# Side-chain preferences of a minibinder against uroporphyrin-III C-methyltransferase

A tryptophan set in a loop, with arginines close by in the sequence, is the most distinctive residue of the site considered here on a bacterial uroporphyrin-III C-methyltransferase. A 90-residue minibinder meets this site with its second and third helices. All structures and outcomes below are predictions from a model, and none has been measured in an experiment.

Target sequence: MDIQIKRAYESADPADGYRILVDRLWPRGLTKEQVACDLWLKEIAPTTNLRKWFNHDHAKWAEFEQRYRDELSVNPGVKTLLDKAVEGKLTLLYGAHDTECNQAVVLRNYLLTQQ

Starting binder: NRKILLQIILKVIAMLEKMSFDSVDDLLNEAREKLLDETDAAFPDEKEADEAYIVIQAVVNEFDKKNPDIKDPKEYLKEFKKFAIEFFSQ

This is the structural model for those sequences.
């Protein structure tokens, strides 16, 4: 499976394939044309409680990873993403500034284990 | 539906006015949450709700471009309220 993650603030590229926004909230300051997503899949994002608890706190990263994987294990949106990943390249879009410790990193790694 | 969008914005502003924030960024993060909830409640159709939310975010974006120096959350809410009323009155 060819799955990349990319900040929604980076320019869209025709080589991105199918572009899916995986945040519950729309990225601040961006128009629909700038995000250029083919799907806004809000239900795949961490639950509001988990997102607010994490609040981008690096000290909580390991626990966030485990809790988000637990949420994904029962999320029907995972099948939606896996079906799309079979059809071609998938680009998961996220708004977080931290490119290493965000939910899209966890989601991509989770999808790769579900081959 | 300019009238419905303004009603959503004013309802969310009223909720935020009852809260305390350390920064405009914290205010805006909470505002995004409440705006999503209120657009989902106001528009049963998911595509209409998403479009309403995106339009409201575009109004916030326009305000931010014209008012880049506001650092106090209470001042931000006061000025944005005036902006939104004017924006949707015509």
């Amino acid at each position: 499976m060819d799955i990349q993650i990319k900040r929604a603030y980076e320019s869209a590229d025709p080589a991105d394939g199918y572009r899916i926004l995986v945040d519950r909230l729309w990225p601040r300051g961006l128009t629909k044309e700038q995000v250029a997503c083919d799907l806004w899949l809000k239900e795949i994002a961490p639950t509001t409680n988990l997102r607010k608890w994490f609040n981008h706190d690096h000290a909580k990263w390991a626990e966030f990873e485990q809790r988000y994987r637990d949420e994904l294990s029962v999320n029907p949106g995972v099948k939606t993403l896996l079906d799309k990943a079979v059809e071609g390249k998938l680009t998961l879009l996220y708004g977080a500034h931290d490119t290493e410790c965000n939910q899209a990193v966890v989601l991509r790694n989770y999808l790769l284990t579900q081959q | 539906n300019r009238k419905i969008l303004l009603q959503i914005i004013l309802k969310v502003i009223a909720m935020l006015e009852k809260m305390s924030f350390d920064s405009v960024d914290d205010l805006l993060n909470e505002a995004r949450e409440k705006l999503l909830d209120e657009t989902d409640a106001a528009f049963p159709d998911e595509k209409e709700a998403d479009e309403a939310y995106i339009v409201i975010q575009a109004v916030v974006n326009e305000f931010d471009k014209k008012n880049p120096d506001i650092k106090d959350p209470k001042e931000y809410l006061k000025e944005f309220k005036k902006f939104a009323i004017e924006f949707f009155s015509q």

The tryptophan is target W26, and in the starting design binder Y53 and I54 lie against it. Each trial mutates the template, meaning the best binder so far, and is judged against it.

## L to I at position 28 and N to D at position 61

Binder L28 rests against target R28, while N61 touches target G29 and hydrogen-bonds to its backbone. Following mutation to isoleucine and aspartate respectively, predicted binding is enhanced, and the variant becomes the template. I28 only grazes R28, and D61 keeps the G29 contacts. An acid may suit this basic loop, but the contacts do not explain the gain, and neither mutation can be credited alone.

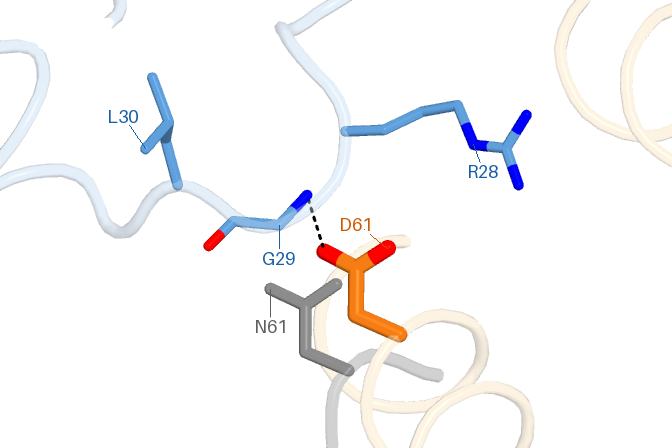
N to D at binder position 61, with the old side chain gray, the new one orange and target R28, G29 and L30 blue. Each close-up shows one of several predicted models, with close polar atoms joined by dashes; a bond that most other predictions lack is treated as absent in the text.

## E to I at position 33

Binder E33 forms salt bridges with target R24 and R51 and touches L25 and K52. The isoleucine variant is predicted to bind less tightly than the template and is set aside. I33 retains only the L25 contact, which suggests that a hydrocarbon cannot stand in for a carboxylate beside these arginines.

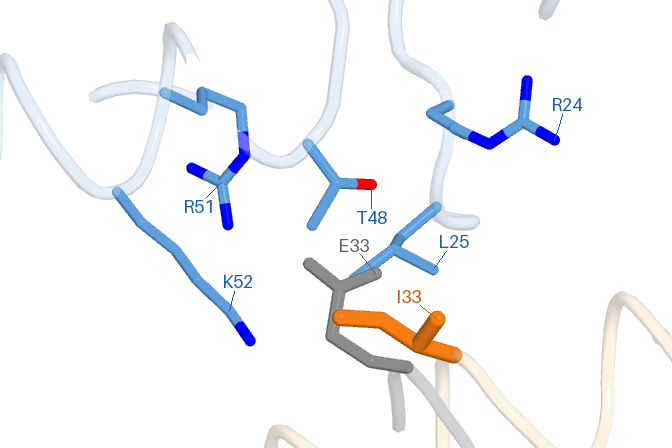
E to I at position 33, with target R24, L25, T48, R51 and K52.

## D to Q at position 50

Binder D50 lies against target W40 and pairs with target K42. As far as predicted binding goes, mutation to glutamine is beneficial, and it is carried forward. Q50 gives up the salt bridge but stays against W40 and hydrogen-bonds to its backbone. The longer amide, able to donate as well as accept hydrogen bonds, probably reaches a partner unavailable to aspartate.

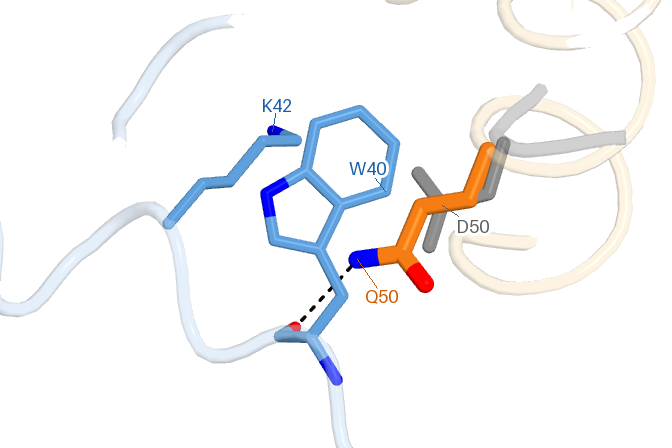
D to Q at position 50, beside target W40 and K42.

## R to H at position 32 and D to E at position 37

Binder R32 lies along target L25 and R28 and hydrogen-bonds to the W26 backbone, while D37 pairs with target R24. With histidine and glutamate in their places, the binder is expected to engage the target far less readily, so the template stands. H32 touches only R28, and E37 has no stable partner. Histidine may be too short for the backbone bond, and glutamate ill-placed for R24 despite its unchanged charge.

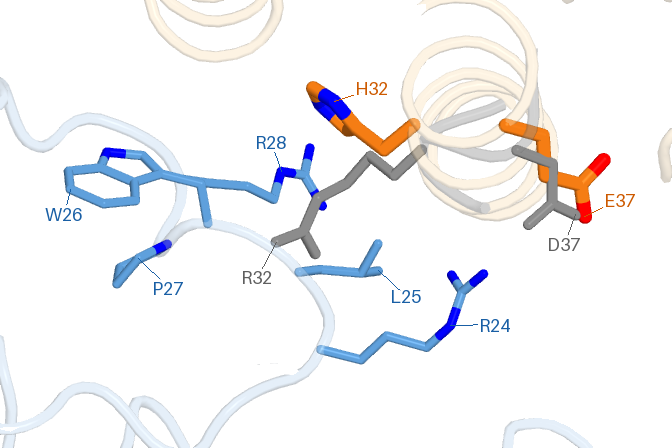
R to H at position 32 and D to E at position 37, with target R24 through R28.

## E to Y at position 33 and I to L at position 54

Binder E33 bridges target R24 and R51, and I54 contacts target W26 and W40. According to the structural model, substituting tyrosine and leucine decreases binding, and neither is kept. Y33 touches R24, L25 and R51 and hydrogen-bonds to R51, but forms no salt bridge, while L54 reaches only W26. Binder L36, Y53 and D61 also lose packing against target L25, W26 and G29 respectively. Lost charge and altered shape may both contribute.

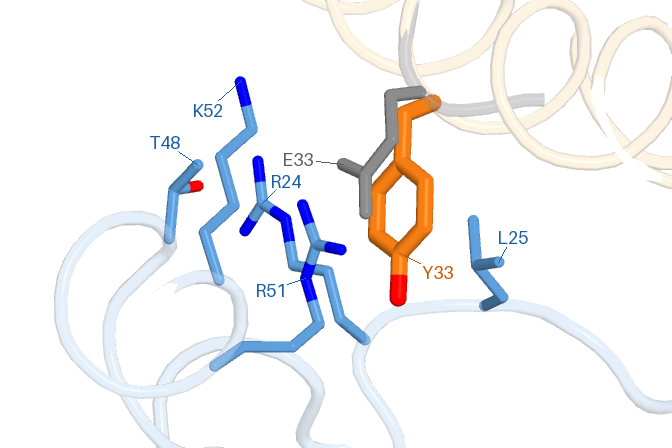
E to Y at position 33, among target R24, L25, T48, R51 and K52.

## N to D at position 29

Binder N29 makes only glancing contact with target R28. Should it become aspartate, recognition of the target is predicted to improve, and this mutation joins the template. D29 forms a salt bridge with target R51, while binder E33 gains packing against target R24 and T48 and a hydrogen bond to T48. Since the side chain hardly changes size, its new charge is the likely cause, perhaps seating the second helix more closely.

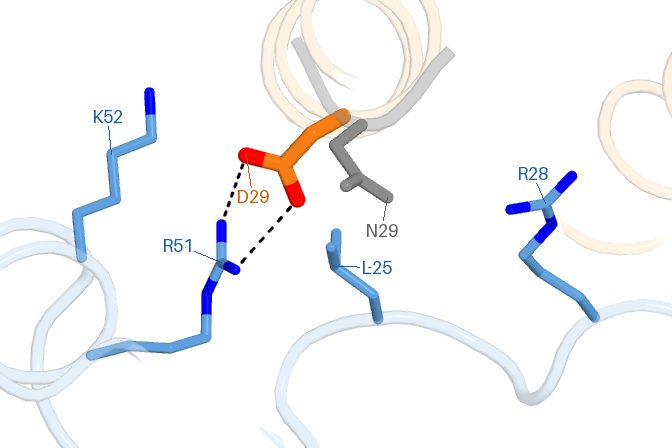
N to D at position 29, with target L25, R28, R51 and K52.

## R to K at position 32 and Y to E at position 53

Binder R32 touches target L25 and R28 and bonds to the W26 backbone, while Y53 rests on target W26 and W40. Following mutation to lysine and glutamate, modelled binding is reduced, and the template is retained. K32 keeps L25 but loses the backbone bond and the packing against R28, whose like charge remains nearby. E53 touches only W40. Both mutations remove a contact with W26, a plausible source of the decline.

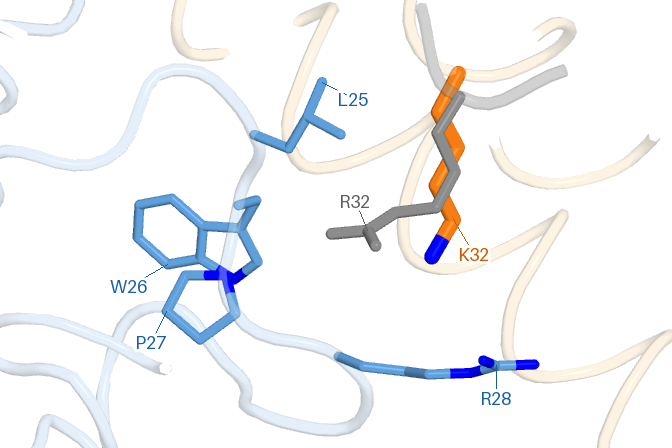
R to K at position 32, beside target L25, W26, P27 and R28.

## E to R at position 33 and D to R at position 61

Binder E33 now engages target R24, L25, T48 and R51, and D61 bonds to the backbone of target G29. The double arginine variant is computed to bind far less tightly and is discarded. Binder R33 sits near the like charges of target R51 and K52, and R61 touches target G29 and T31 without the hydrogen bond. Binder D29 and E30 lose their salt bridges, although D25 gains one with target R28. Charge repulsion probably accounts for much of the loss.

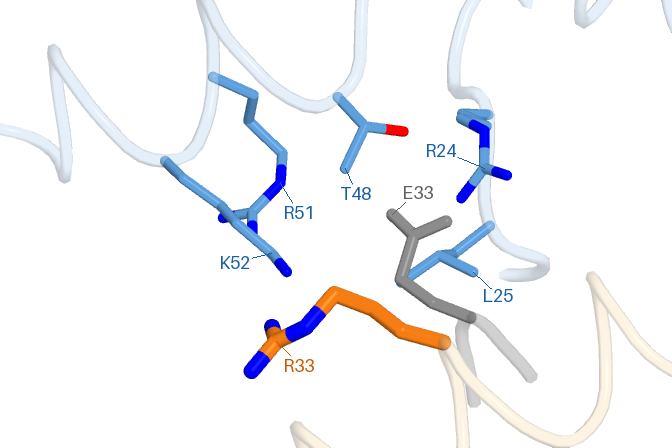
E to R at position 33, with target R24, L25, T48, R51 and K52.

## D to A at position 37

Binder D37 forms a salt bridge with target R24. For predicted binding, trimming it to alanine is detrimental, so the aspartate stays. A37 makes no lasting contact, and binder E33 loses its packing against R24. The aspartate may therefore both attract the arginine and hold it in place for a neighbour.

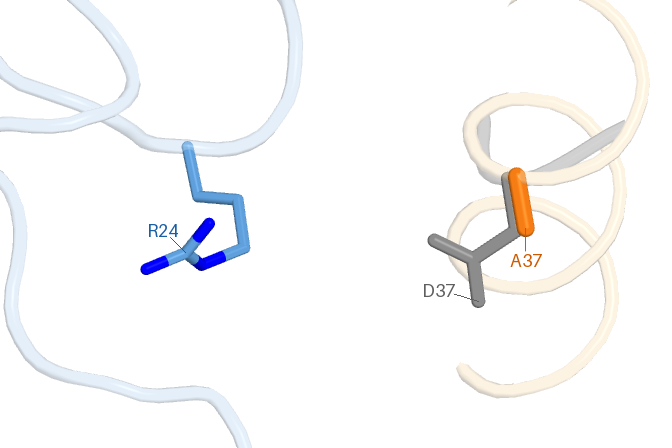
D to A at position 37, with target R24.

## E to W at position 51 and D to K at position 61

Binder E51 pairs with target K32, and D61 bonds to the backbone of target G29. Carrying tryptophan and lysine instead, the binder is expected to bind far less readily, and the template is unchanged. W51 finds no consistent partner, K61 preserves the G29 contacts, and binder D29 loses its bridge to target R51. Removing acids that face a basic surface is a likely cause, though the mutations cannot be separated.

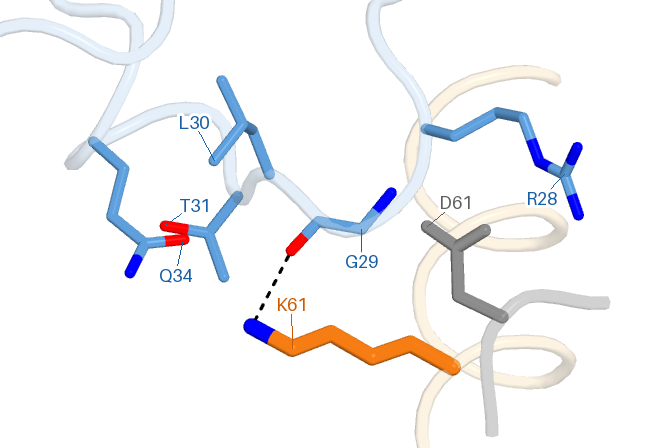
D to K at position 61, with target R28, G29, L30, T31 and Q34.

## D to L at position 61

Here binder D61, hydrogen-bonded to target G29, is alone replaced by leucine. According to the model, binding decreases sharply, and D61 is retained. L61 still touches G29, but its side chain cannot hydrogen-bond. Farther away, binder D29 loses target R51, and E33 loses its bond to target T48. A polar anchor at position 61 thus appears to steady the wider interface.

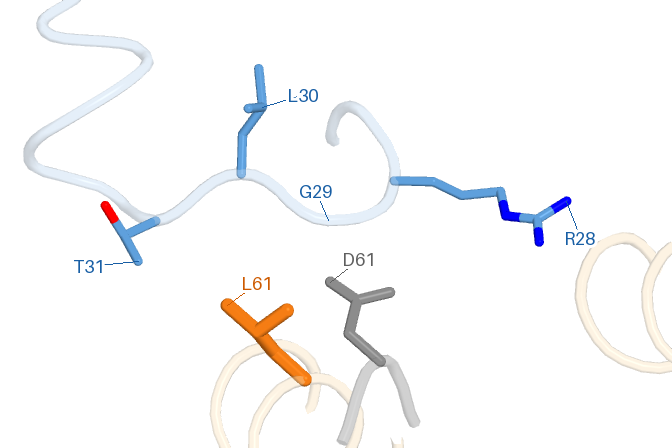
D to L at position 61, beside target R28, G29, L30 and T31.

## D to Q at position 29 and Q to R at position 57

Binder D29 pairs with target R51, and Q57 leans on target W26. Should glutamine and arginine replace them, recognition is predicted to deteriorate greatly, so neither is adopted. Q29 has no stable contact, while R57 keeps W26 but brings positive charge near target R28. Lost attraction and added repulsion may act together.

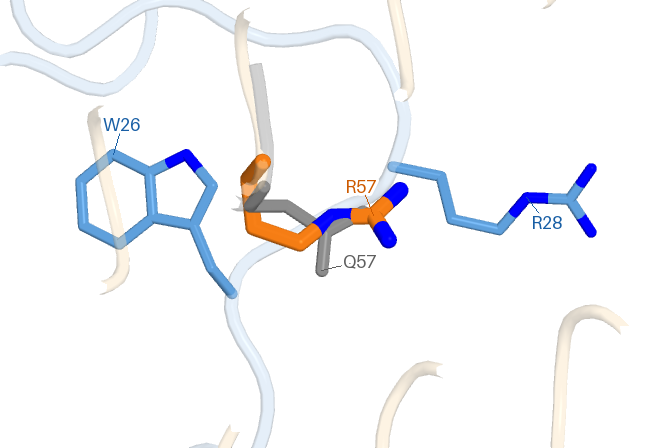
Q to R at position 57, with target W26 and R28.

## I to A at position 54

Binder I54 sits against target W26 and W40. Following mutation to alanine, computed binding is greatly reduced, and isoleucine stays. A54 makes no steady contact with either ring. Binder Q50 also loses its bond to the W40 backbone, E51 its bridge to target K32, and L36 its contact with target L25. This single mutation suggests that hydrophobic bulk at the tryptophans supports the surrounding contacts.

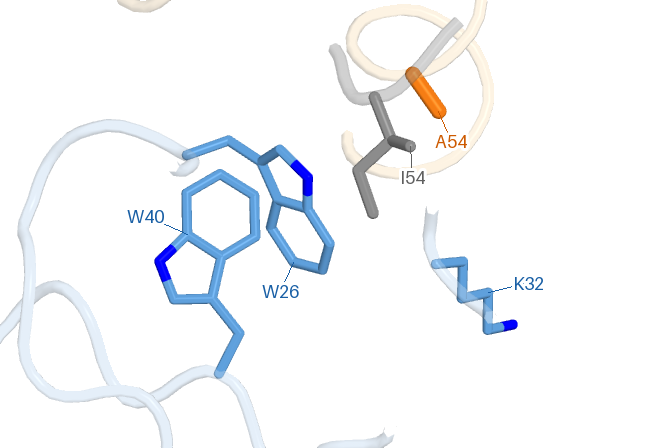
I to A at position 54, with target W26, K32 and W40.

## D to Y at position 29 and E to Y at position 30

Binder D29 and E30 pair with target R51 and K52 respectively. The double tyrosine variant is predicted to bind much less tightly than the template and is dropped. Y29 hydrogen-bonds to R51, and Y30 has no persistent partner. Neutral aromatic side chains seem to be poor substitutes for acids opposite this charged helix.

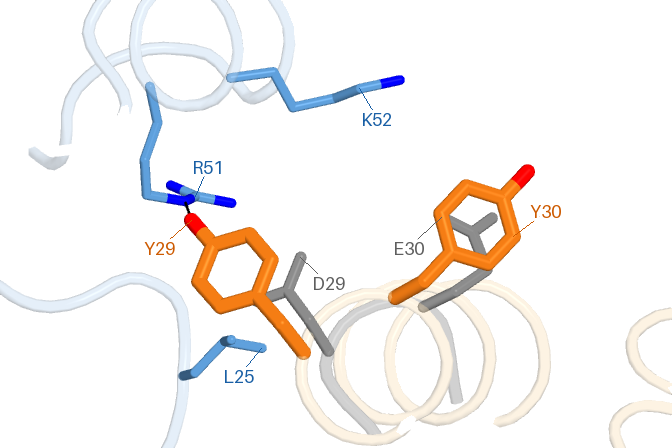
D to Y at position 29 and E to Y at position 30, with target L25, R51 and K52.

## R to K at position 32 and Q to F at position 50

Binder R32 and Q50 hydrogen-bond to the backbones of target W26 and W40 respectively. For modelled binding, substituting lysine and phenylalanine is strongly detrimental, and the template stands. Binder K32 keeps the W26 bond this time but no longer lies against target R28. F50 touches target W26, K32 and W40 without a hydrogen bond, and binder Y53 loses W26. The new ring may crowd its neighbour, although the lysine could share responsibility.

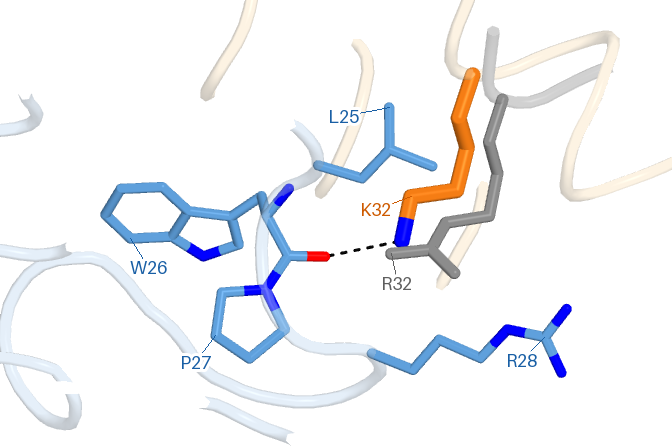
R to K at position 32, with target L25, W26, P27 and R28.

## D to G at position 29 and Q to V at position 50

Binder D29 pairs with target R51, and Q50 bonds to the backbone of target W40. With glycine and valine there, the binder is expected to bind far less readily, and the variant is not kept. Binder G29 has no stable contact, V50 touches W40 without bonding, and E33 loses its hold on target T48. Both mutations remove polar interactions associated with earlier gains, and glycine may also loosen the helix.

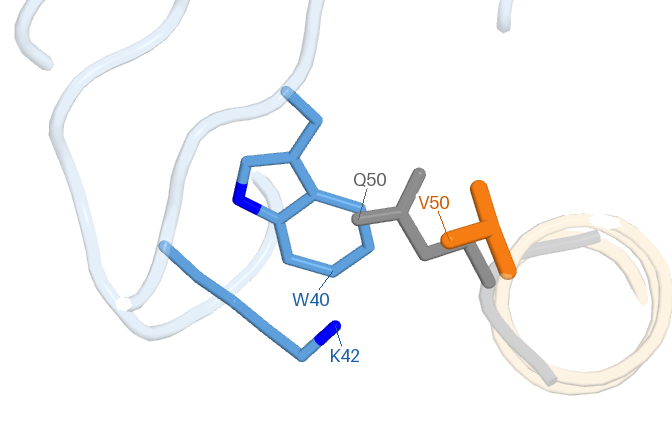
Q to V at position 50, beside target W40 and K42.

## The combined mutations and what the target favors

The best design overall carries L to I at position 28, N to D at position 29, D to Q at position 50 and N to D at position 61. It is predicted to bind far better than the starting design, and its interface is modelled with confidence.

Final binder: NRKILLQIILKVIAMLEKMSFDSVDDLIDEAREKLLDETDAAFPDEKEAQEAYIVIQAVVDEFDKKNPDIKDPKEYLKEFKKFAIEFFSQ

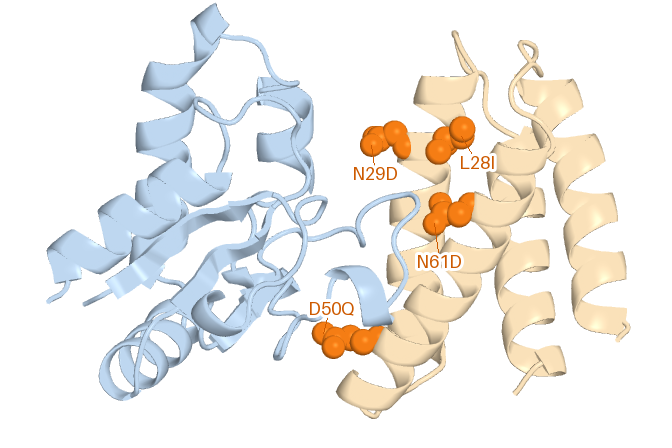
The whole final complex, with the target pale blue, the binder pale orange and side chains that differ from the start as orange spheres.

The predictions favor a binder that combines acids facing the target's basic residues with hydrophobic packing at its tryptophans. On the second helix, D29, E33 and D37 engage target R51 and R24, and each is supported by a single mutation. On the third, the equivalent evidence favors bulky isoleucine at 54 against target W26 and W40, glutamine at 50 for the W40 backbone, and aspartate over leucine at 61 for the backbone of target G29. Paired mutations suggest, less firmly, keeping acids at 30 and 51, arginine at 32 for the W26 backbone, and Y53 and Q57 against that tryptophan.

The predictions disfavor adding positive charge near the target's arginines and lysines, shrinking position 54, and exchanging salt bridges or backbone hydrogen bonds for nonpolar contact. Charge is not the whole rule, however, since at position 50 a neutral amide that reaches the target's backbone is predicted to serve better than a salt-bridging acid.